# Minibinder variants against a PilZ domain-containing protein

The target is a PilZ domain-containing protein from Hyphomicrobiales.

Target sequence: MDDKRSDTRRRVLKAGTIAFGGGGISCTVRNLSEGGAALDVASPLGIPEQFDLMVEAEALSRPCQVIWRKERRIGVAFR

Starting binder sequence: MSDIDQLEAFLKKDNLKAYNKMKPYIKRMVRLFKERDLKELKKLRKKMKKIANKGTYRAIELMLDFIDSRIEELEAEQ

A model of the two together, with the target as the first chain:
């Protein structure tokens, strides 16, 4: 057992921005892995199925595909 | 289209072989979401962490995020 390799999903609680078509929505990145992320949002309304995620600690945006939506949370896969 | 349909469509497109392996777990997840069975959902989460490997890791990571969100919902209702 080893924290380094036991789960690639990291609990991060970082500020993020959901960027699409000239728009942006603030989010909190709760979990972040090489394959995807879980994002807290005030509302999933108006968020497109595909967008770029900009995470405070990272220099580059990541293209995302939404794979599930809850009232205040969305799950995305990195493309 | 439901959250489950979206997840399945993505997993199928991403890696059909992994999707086929994960299909029984997806069906169990769906049933447990409907039954609101917190205890069995936690057991499923633990099982999925144990069976993760290179071929299924991405599918399992995405499902675990979904399961964790459902568990949080159910815990908040207690």
């Amino acid at each position: 057992m080893d924290d380094k390799r036991s789960d690639t999903r990291r609990r991060v609680l970082k500020a993020g921005t959901i960027a699409f078509g000239g728009g942006g929505i603030s989010c909190t990145v709760r979990n972040l892995s090489e394959g995807g992320a879980a994002l807290d949002v005030a509302s999933p309304l108006g968020i497109p199925e595909q967008f770029d995620l900009m995470v405070e600690a990272e220099a580059l945006s990541r293209p995302c595909q939404v794979i599930w939506r809850k009232e205040r949370r969305i799950g995305v896969a990195f493309r | 289209m439901s959250d489950i349909d979206q997840l399945e469509a993505f997993l199928k497109k991403d890696n059909l072989k992994a999707y086929n392996k994960m299909k029984p777990y997806i069906k169990r997840m769906v049933r447990l979401f409907k039954e609101r069975d917190l205890k069995e959902l936690k057991k499923l989460r633990k099982k999925m962490k144990k069976i993760a490997n290179k071929g299924t890791y991405r599918a399992i990571e995405l499902m675990l995020d979904f399961i964790d969100s459902r568990i949080e919902e159910l815990e908040a209702e207690q």

All structures and binding changes described here are computed predictions, and none has been measured.

## Helices 1 and 4 against the target's strands

Step 1 makes two binder mutations, Asp3→Pro and Asp65→Ile. Asp3, in helix 1, rests against target Trp68 and Arg69 and hydrogen-bonds to the latter's backbone, while Asp65, in helix 4, forms a salt bridge with target Arg9. The binder ends up with better predicted binding and becomes the template, the design on which further mutations are made. Pro3 lies against target Trp68 and Lys70, and Ile65 covers target Ser33, Gly36 and Ala37. These small residues probably suit a nonpolar partner better than a carboxylate, though either mutation could account for the gain.

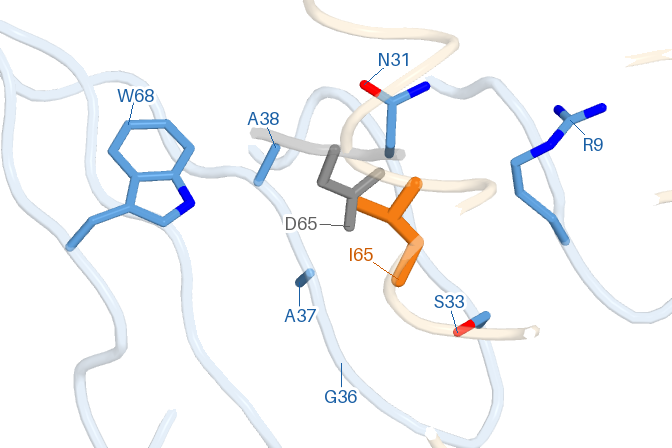
Asp65→Ile, with the old side chain in gray, the new one in orange and target residues, including Arg9, Ser33, Gly36 and Ala37, in blue. In every panel, a dashed line is a polar contact in that particular model; the text goes by what most predictions agree on, which may be fewer bonds.

Step 2 pairs Gln6→Glu with Ile65→Phe. Gln6, in helix 1, touches target Trp68, and Ile65 sits on the patch around target Gly36. With both mutations, the modelled complex seems far more loosely bound, and the template stays. No reliable pose emerges, so new contacts cannot be read. The ring may be too bulky for the patch, but the added charge could also contribute.

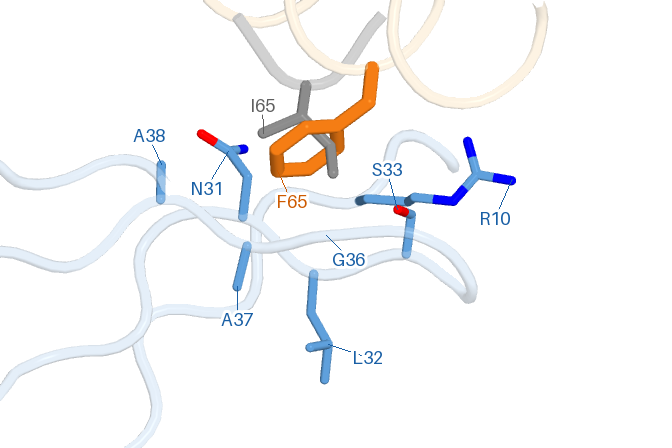
Ile65→Phe beside target Asn31, Ser33, Gly36, Ala37 and Ala38.

Step 3 tries Gln6→Val, again at the contact with target Trp68, and Ala52→Ile, at a loop residue with no lasting target contact. Computationally, this binder compares unfavorably with the template and is set aside. Val6 touches target Ile67 instead, while binder Arg58 and Glu61 lose their contacts with target Gly35. The binder appears to sit differently, and either mutation could be the cause.

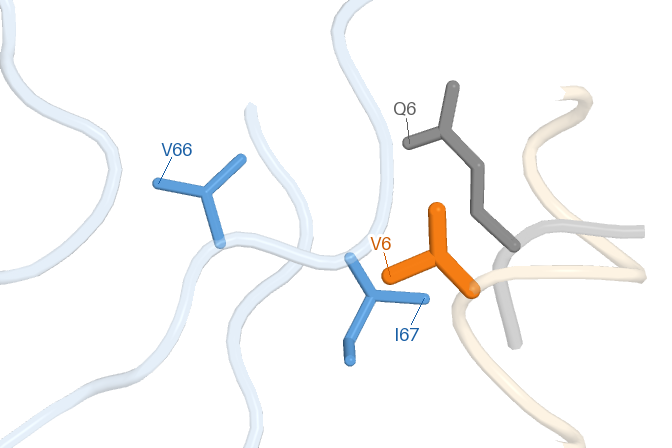
Gln6→Val near target Val66 and Ile67, with the old binder laid onto the new pose.

Step 4 introduces Leu64→Pro in helix 4, where the template's leucine makes no consistent contact with the target. With proline in place, predicted binding falls, so the mutation is dropped. Pro64 also stays clear of the target, and binder Leu62 comes away from target Ala77. Proline lacks the backbone NH that a helix relies on and probably distorts this stretch.

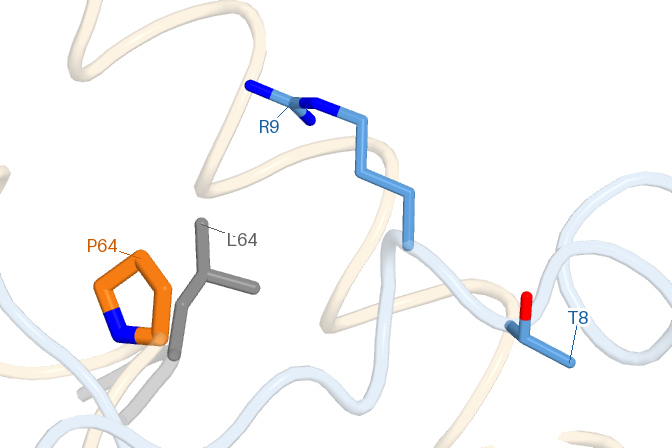
Leu64→Pro, shown with target Thr8 and Arg9.

Step 5 makes Leu64→Ile at the same noncontacting position. The mutation merits a look because it greatly improves predicted binding, and it joins the template. Ile64 has no steady target contact either, but hydrogen bonds appear from binder Gln6 to the target Arg69 backbone and from binder Asp68 to target Asn31. Binder Leu7 reaches target Trp68, while binder Pro3 and Phe66 give up some packing. The branched side chain may adjust how the helices sit, although the contacts do not show how.

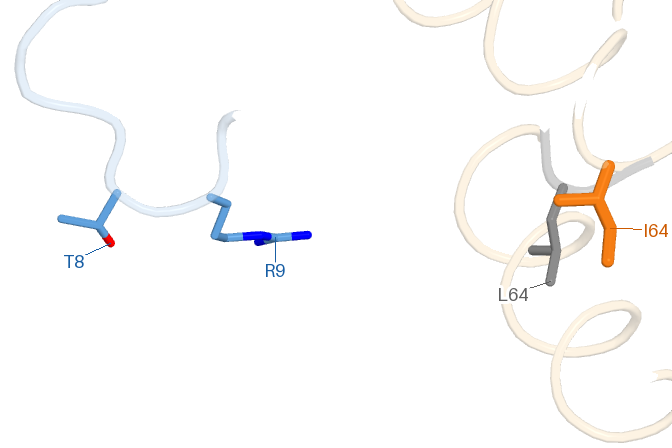
Leu64→Ile, shown with target Thr8 and Arg9.

Step 6 combines Gln6→Val and Phe10→Lys in helix 1. Gln6 touches target Trp68 and bonds to the Arg69 backbone, and Phe10 covers target Ile67 and Ala77. The variant is predicted to underperform the template by a wide margin and is discarded. It cannot be placed on the target with confidence. Putting a charge on a nonpolar patch is probably costly, and valine cannot make glutamine's side-chain hydrogen bonds, but the two effects are not separated.

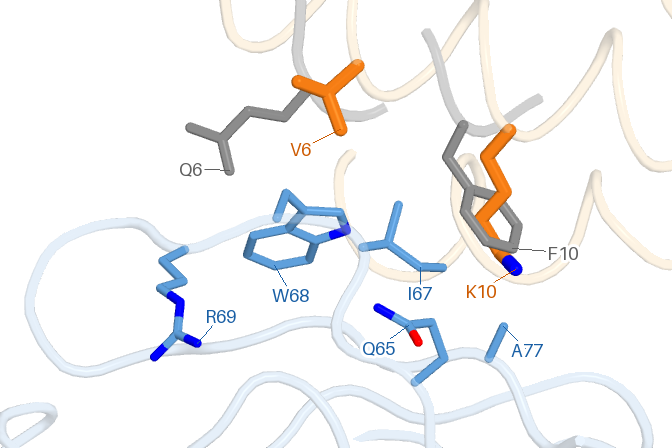
Phe10→Lys and Gln6→Val near target Ile67, Trp68, Arg69 and Ala77, with the variant laid onto the template's pose.

## The target's Gly35 loop and neighboring strands

Step 7 makes Glu61→Gln in helix 4. Glu61 hydrogen-bonds to the backbone of target Gly35 and lies near the like charge of target Glu34. The binder is expected to bind about as well as before, and the template keeps glutamate. Gln61 preserves the hydrogen bond without the charge, which suggests that the repulsion costs little.

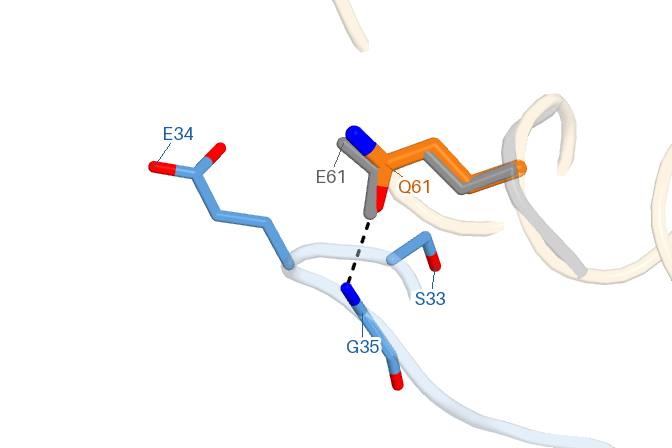
Glu61→Gln beside target Ser33, Glu34 and Gly35.

Step 8 brings together Leu7→Phe and Phe66→Asn. Leu7 lies against target Ile67 and Trp68, and Phe66 meets the same tryptophan from helix 4. With this pair, the computed complex seems much more loosely bound, and neither is kept. Both new residues retain those partners, but binder Gln6 loses target Trp68 and Arg69, and binder Pro3 leaves target Lys70. A larger residue at 7 may displace helix 1, while polar asparagine may cover the tryptophan poorly.

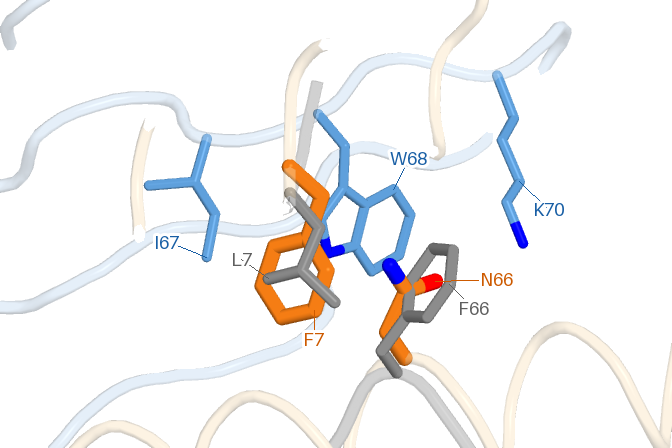
Leu7→Phe and Phe66→Asn with target Ile67, Trp68 and Lys70.

Step 9 tests Gln6→Glu with Arg58→Lys. Gln6 engages target Trp68 and Arg69, and Arg58, in helix 4, hydrogen-bonds to the backbone of target Phe78. Computationally, the variant binds less favorably than the template, which stands. Lys58 keeps its bond and Glu6 still touches target Trp68, but the bond to target Arg69 disappears, as does that between binder Asp68 and target Asn31. Glutamate's inability to donate a side-chain hydrogen bond is one possible cause, and lysine's shorter reach is another.

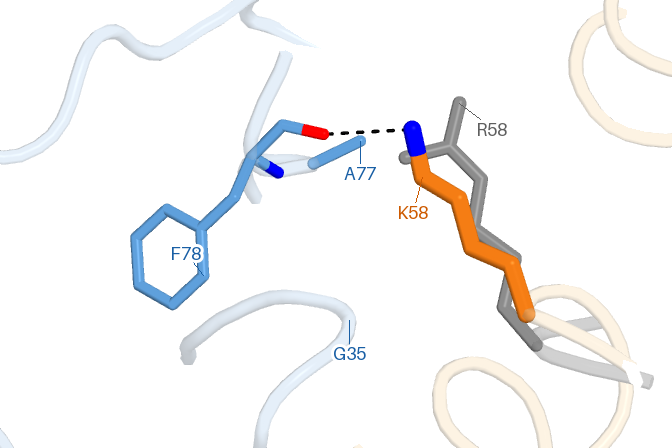
Arg58→Lys near target Gly35, Ala77 and Phe78.

Step 10 makes Met48→Leu and Arg58→Tyr. Met48, in helix 3, has no regular target partner, whereas Arg58 bonds to target Phe78. With these in place, predicted binding falls sharply, and both are dropped. Tyr58 keeps the backbone bond and leans on target Gly35 and Arg79, yet binder Gln6 and Asp68 lose their hydrogen bonds to the target. The ring may gain local packing at the expense of the overall fit, though an internal effect of Leu48 is also possible.

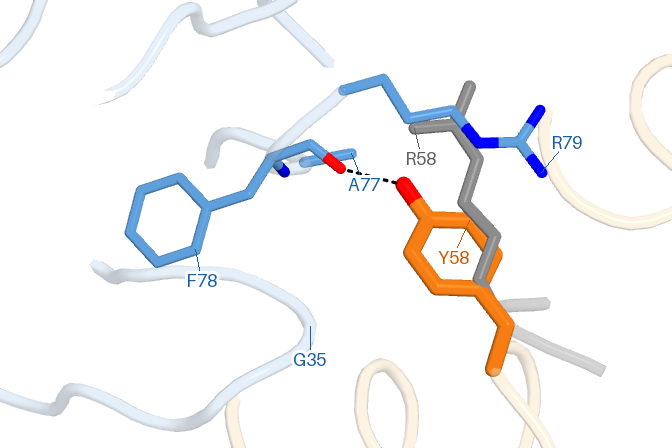
Arg58→Tyr with target Gly35, Ala77, Phe78 and Arg79.

Step 11 applies Arg58→Asp and Phe66→Asp, replacing partners of target Phe78 and Trp68, respectively. The pair is notable because it severely impairs predicted binding, so the template is unchanged. The prediction settles on no dependable arrangement. Aspartate probably cannot reproduce arginine's backbone bond, and at 66 it would put a charge against an aromatic surface.

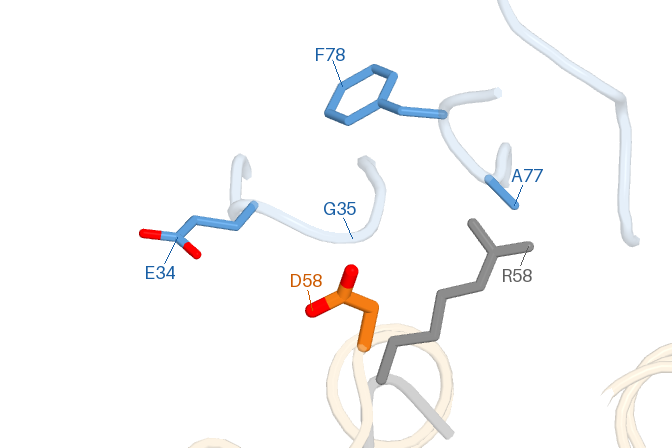
Arg58→Asp near target Glu34, Gly35, Ala77 and Phe78, with the variant laid onto the template's pose.

Step 12 makes Glu61→Phe, at the residue that bonds to the backbone of target Gly35. In the prediction, this binder underperforms the template and is not carried forward. Phe61 rests on target Glu34, and the hydrogen bond is gone. Since glutamine keeps the bond and is tolerated, the bond appears to matter more here than the charge.

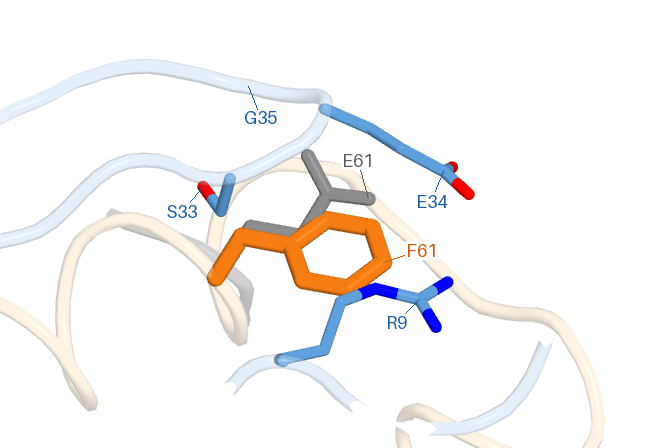
Glu61→Phe with target Arg9, Ser33, Glu34 and Gly35.

## Around target Trp68 and the charged rim

Step 13 combines Ser69→Gly and Glu73→Leu in helix 4. Ser69 hydrogen-bonds to target Arg73, and Glu73 forms a salt bridge with target Lys70. The binder ends up with far worse predicted binding, and neither mutation is retained. There is no trustworthy pose to inspect. Glycine may loosen the helix and leucine cannot pair with a lysine's charge, so either could be responsible.

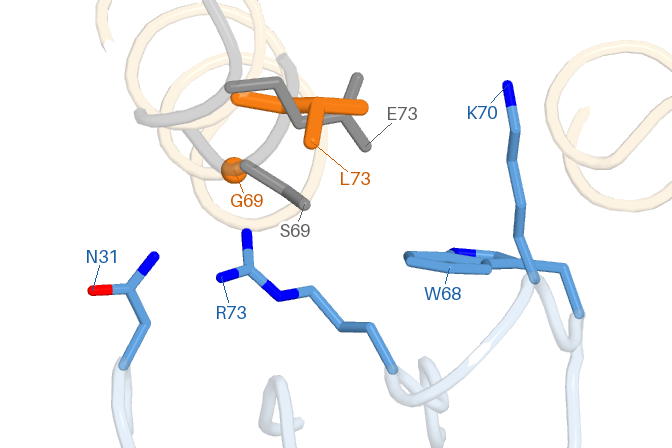
Ser69→Gly and Glu73→Leu with target Asn31, Trp68, Lys70 and Arg73.

Step 14 introduces Phe33→Tyr in helix 2 and Tyr57→Arg in helix 4, where neither old residue has a steady target contact. With both, the modelled complex seems more tightly bound, and this variant becomes the template. Tyr33 only grazes target Lys70, Arg57 just reaches target Glu34, and binder Ser69 now rests against target Trp68. A positive charge near the target's glutamate may help, but such light contacts do not clearly explain the gain or assign it to one mutation.

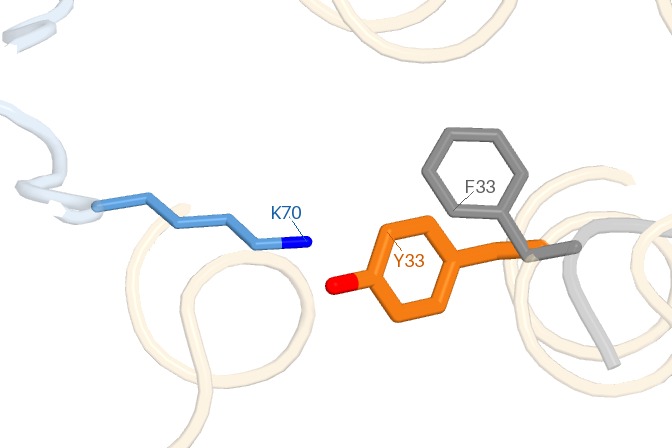
Phe33→Tyr near target Lys70.

Step 15 makes Leu7→Lys, at the helix 1 contact with target Ile67 and Trp68. Computationally, the variant compares very unfavorably with the template, so leucine stays. Lys7 keeps target Trp68 but loses Ile67, and binder Pro3 and Gln6 lose their hold on the target. The same Pro3 and Gln6 losses accompany Phe7 in step 8, suggesting that a compact nonpolar residue here helps seat the start of helix 1.

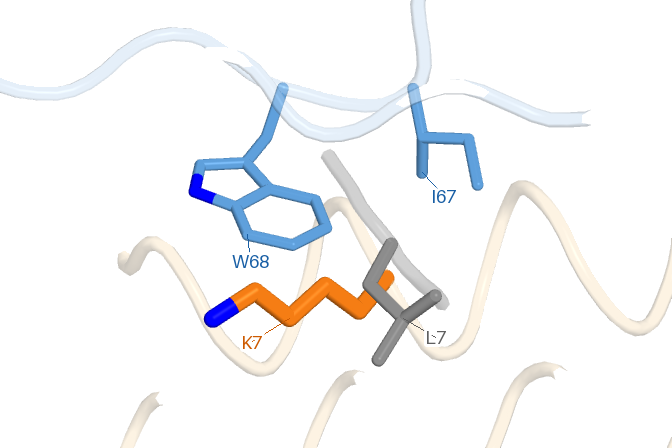
Leu7→Lys beside target Ile67 and Trp68.

Step 16 pairs Ser69→Ala with Glu72→Asp. Ser69 touches target Trp68 and bonds to target Arg73, while Glu72 forms salt bridges with target Arg11, Arg30 and Arg73. With both in place, predicted binding stays level, and the template is kept. Ala69 still meets the tryptophan, and Asp72 pairs with target Arg10 and Arg30. The serine hydroxyl thus looks dispensable, and the arginine cluster seems able to accommodate a shorter acid.

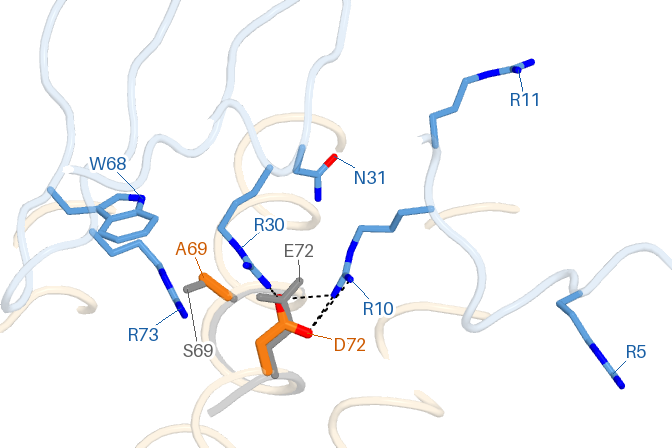
Glu72→Asp and Ser69→Ala with target Arg10, Arg11, Arg30, Trp68 and Arg73.

Step 17 tries Phe66→Leu, where the ring lies against target Trp68. The mutation is of interest because it leaves predicted binding about where it was, and the template keeps phenylalanine. Leu66 maintains the contact, although binder Leu7 and Ser69 come off that tryptophan and binder Ile65 leaves target Asn31. Set beside the variants carrying asparagine or aspartate here, this suggests that nonpolar bulk matters more than aromaticity.

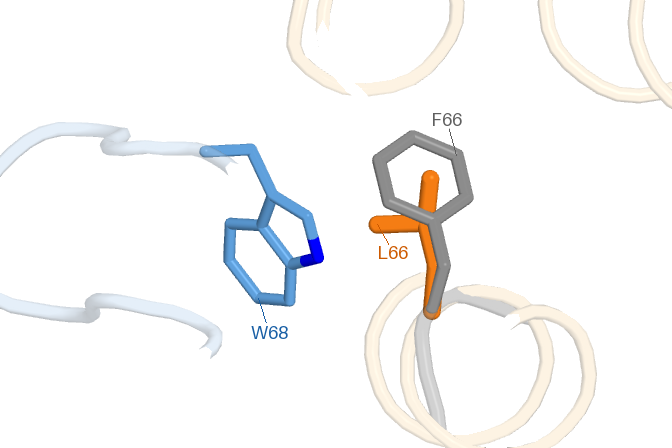
Phe66→Leu beside target Trp68.

Step 18 makes Arg57→Lys, at a residue in only glancing contact with target Glu34. The variant is predicted to perform like the template and is not adopted. Lys57 forms a salt bridge with that glutamate. An ion pair at the edge of an interface competes with water, which may be why it adds so little.

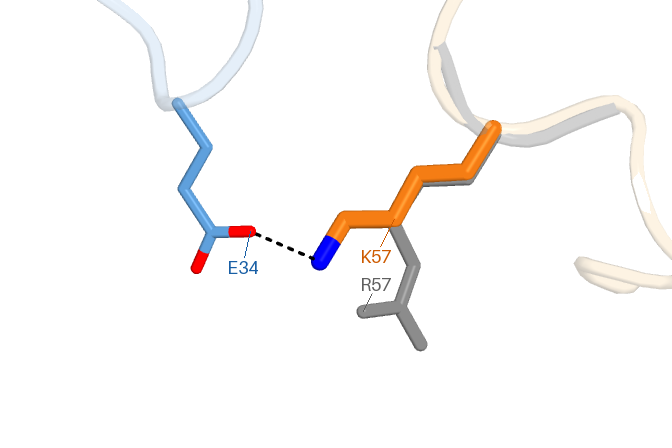
Arg57→Lys near target Glu34.

## The whole interface

The best design overall is the template from step 14, carrying Asp3→Pro, Phe33→Tyr, Tyr57→Arg, Leu64→Ile and Asp65→Ile. It is predicted to bind far better than the starting binder, and its interface is modelled with confidence.

Final binder sequence: MSPIDQLEAFLKKDNLKAYNKMKPYIKRMVRLYKERDLKELKKLRKKMKKIANKGTRRAIELMIIFIDSRIEELEAEQ

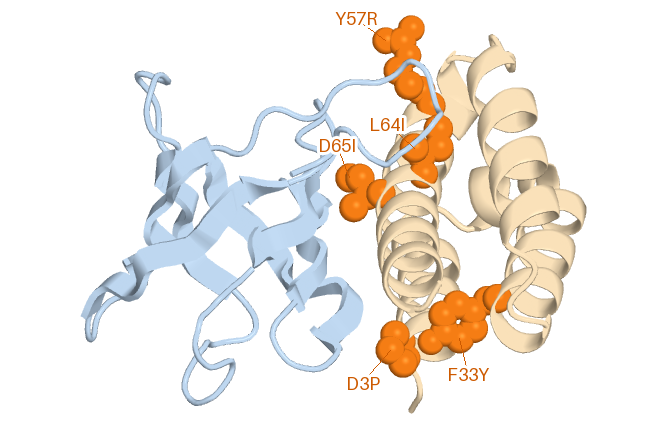
The final complex, with the target in pale blue, the binder in pale orange and the side chains that differ from the start as orange spheres.

The predictions favor a nonpolar center, with binder Leu7, Phe10, Leu62 and Phe66 covering target Ile67, Trp68 and Ala77. Leucine serves about as well at 66. Alongside them, binder Ile65 fits against target Asn31, Gly36, Ala37 and Ala38. Isoleucine is also strongly favored at binder position 64, despite having no steady target contact.

Around that center, the favored designs hydrogen-bond to the target's backbone, through binder Gln6 to target Arg69, Arg58 to target Phe78, and Glu61 or Gln61 to target Gly35. Binder Asp68, Glu72 and Glu73 supply acids for the target's basic rim of Arg11, Arg30, Lys70 and Arg73. The binder tolerates Ala69 together with Asp72, and either arginine or lysine at 57.

The predictions argue against lysine at binder position 7, phenylalanine at 61 and proline at 64, each tested alone. On the less direct evidence of paired mutations, they also disfavor charged or polar residues at 10 and 66, a bulky ring at 7 or 65, glycine at 69, and replacing Gln6, Arg58 or Glu73.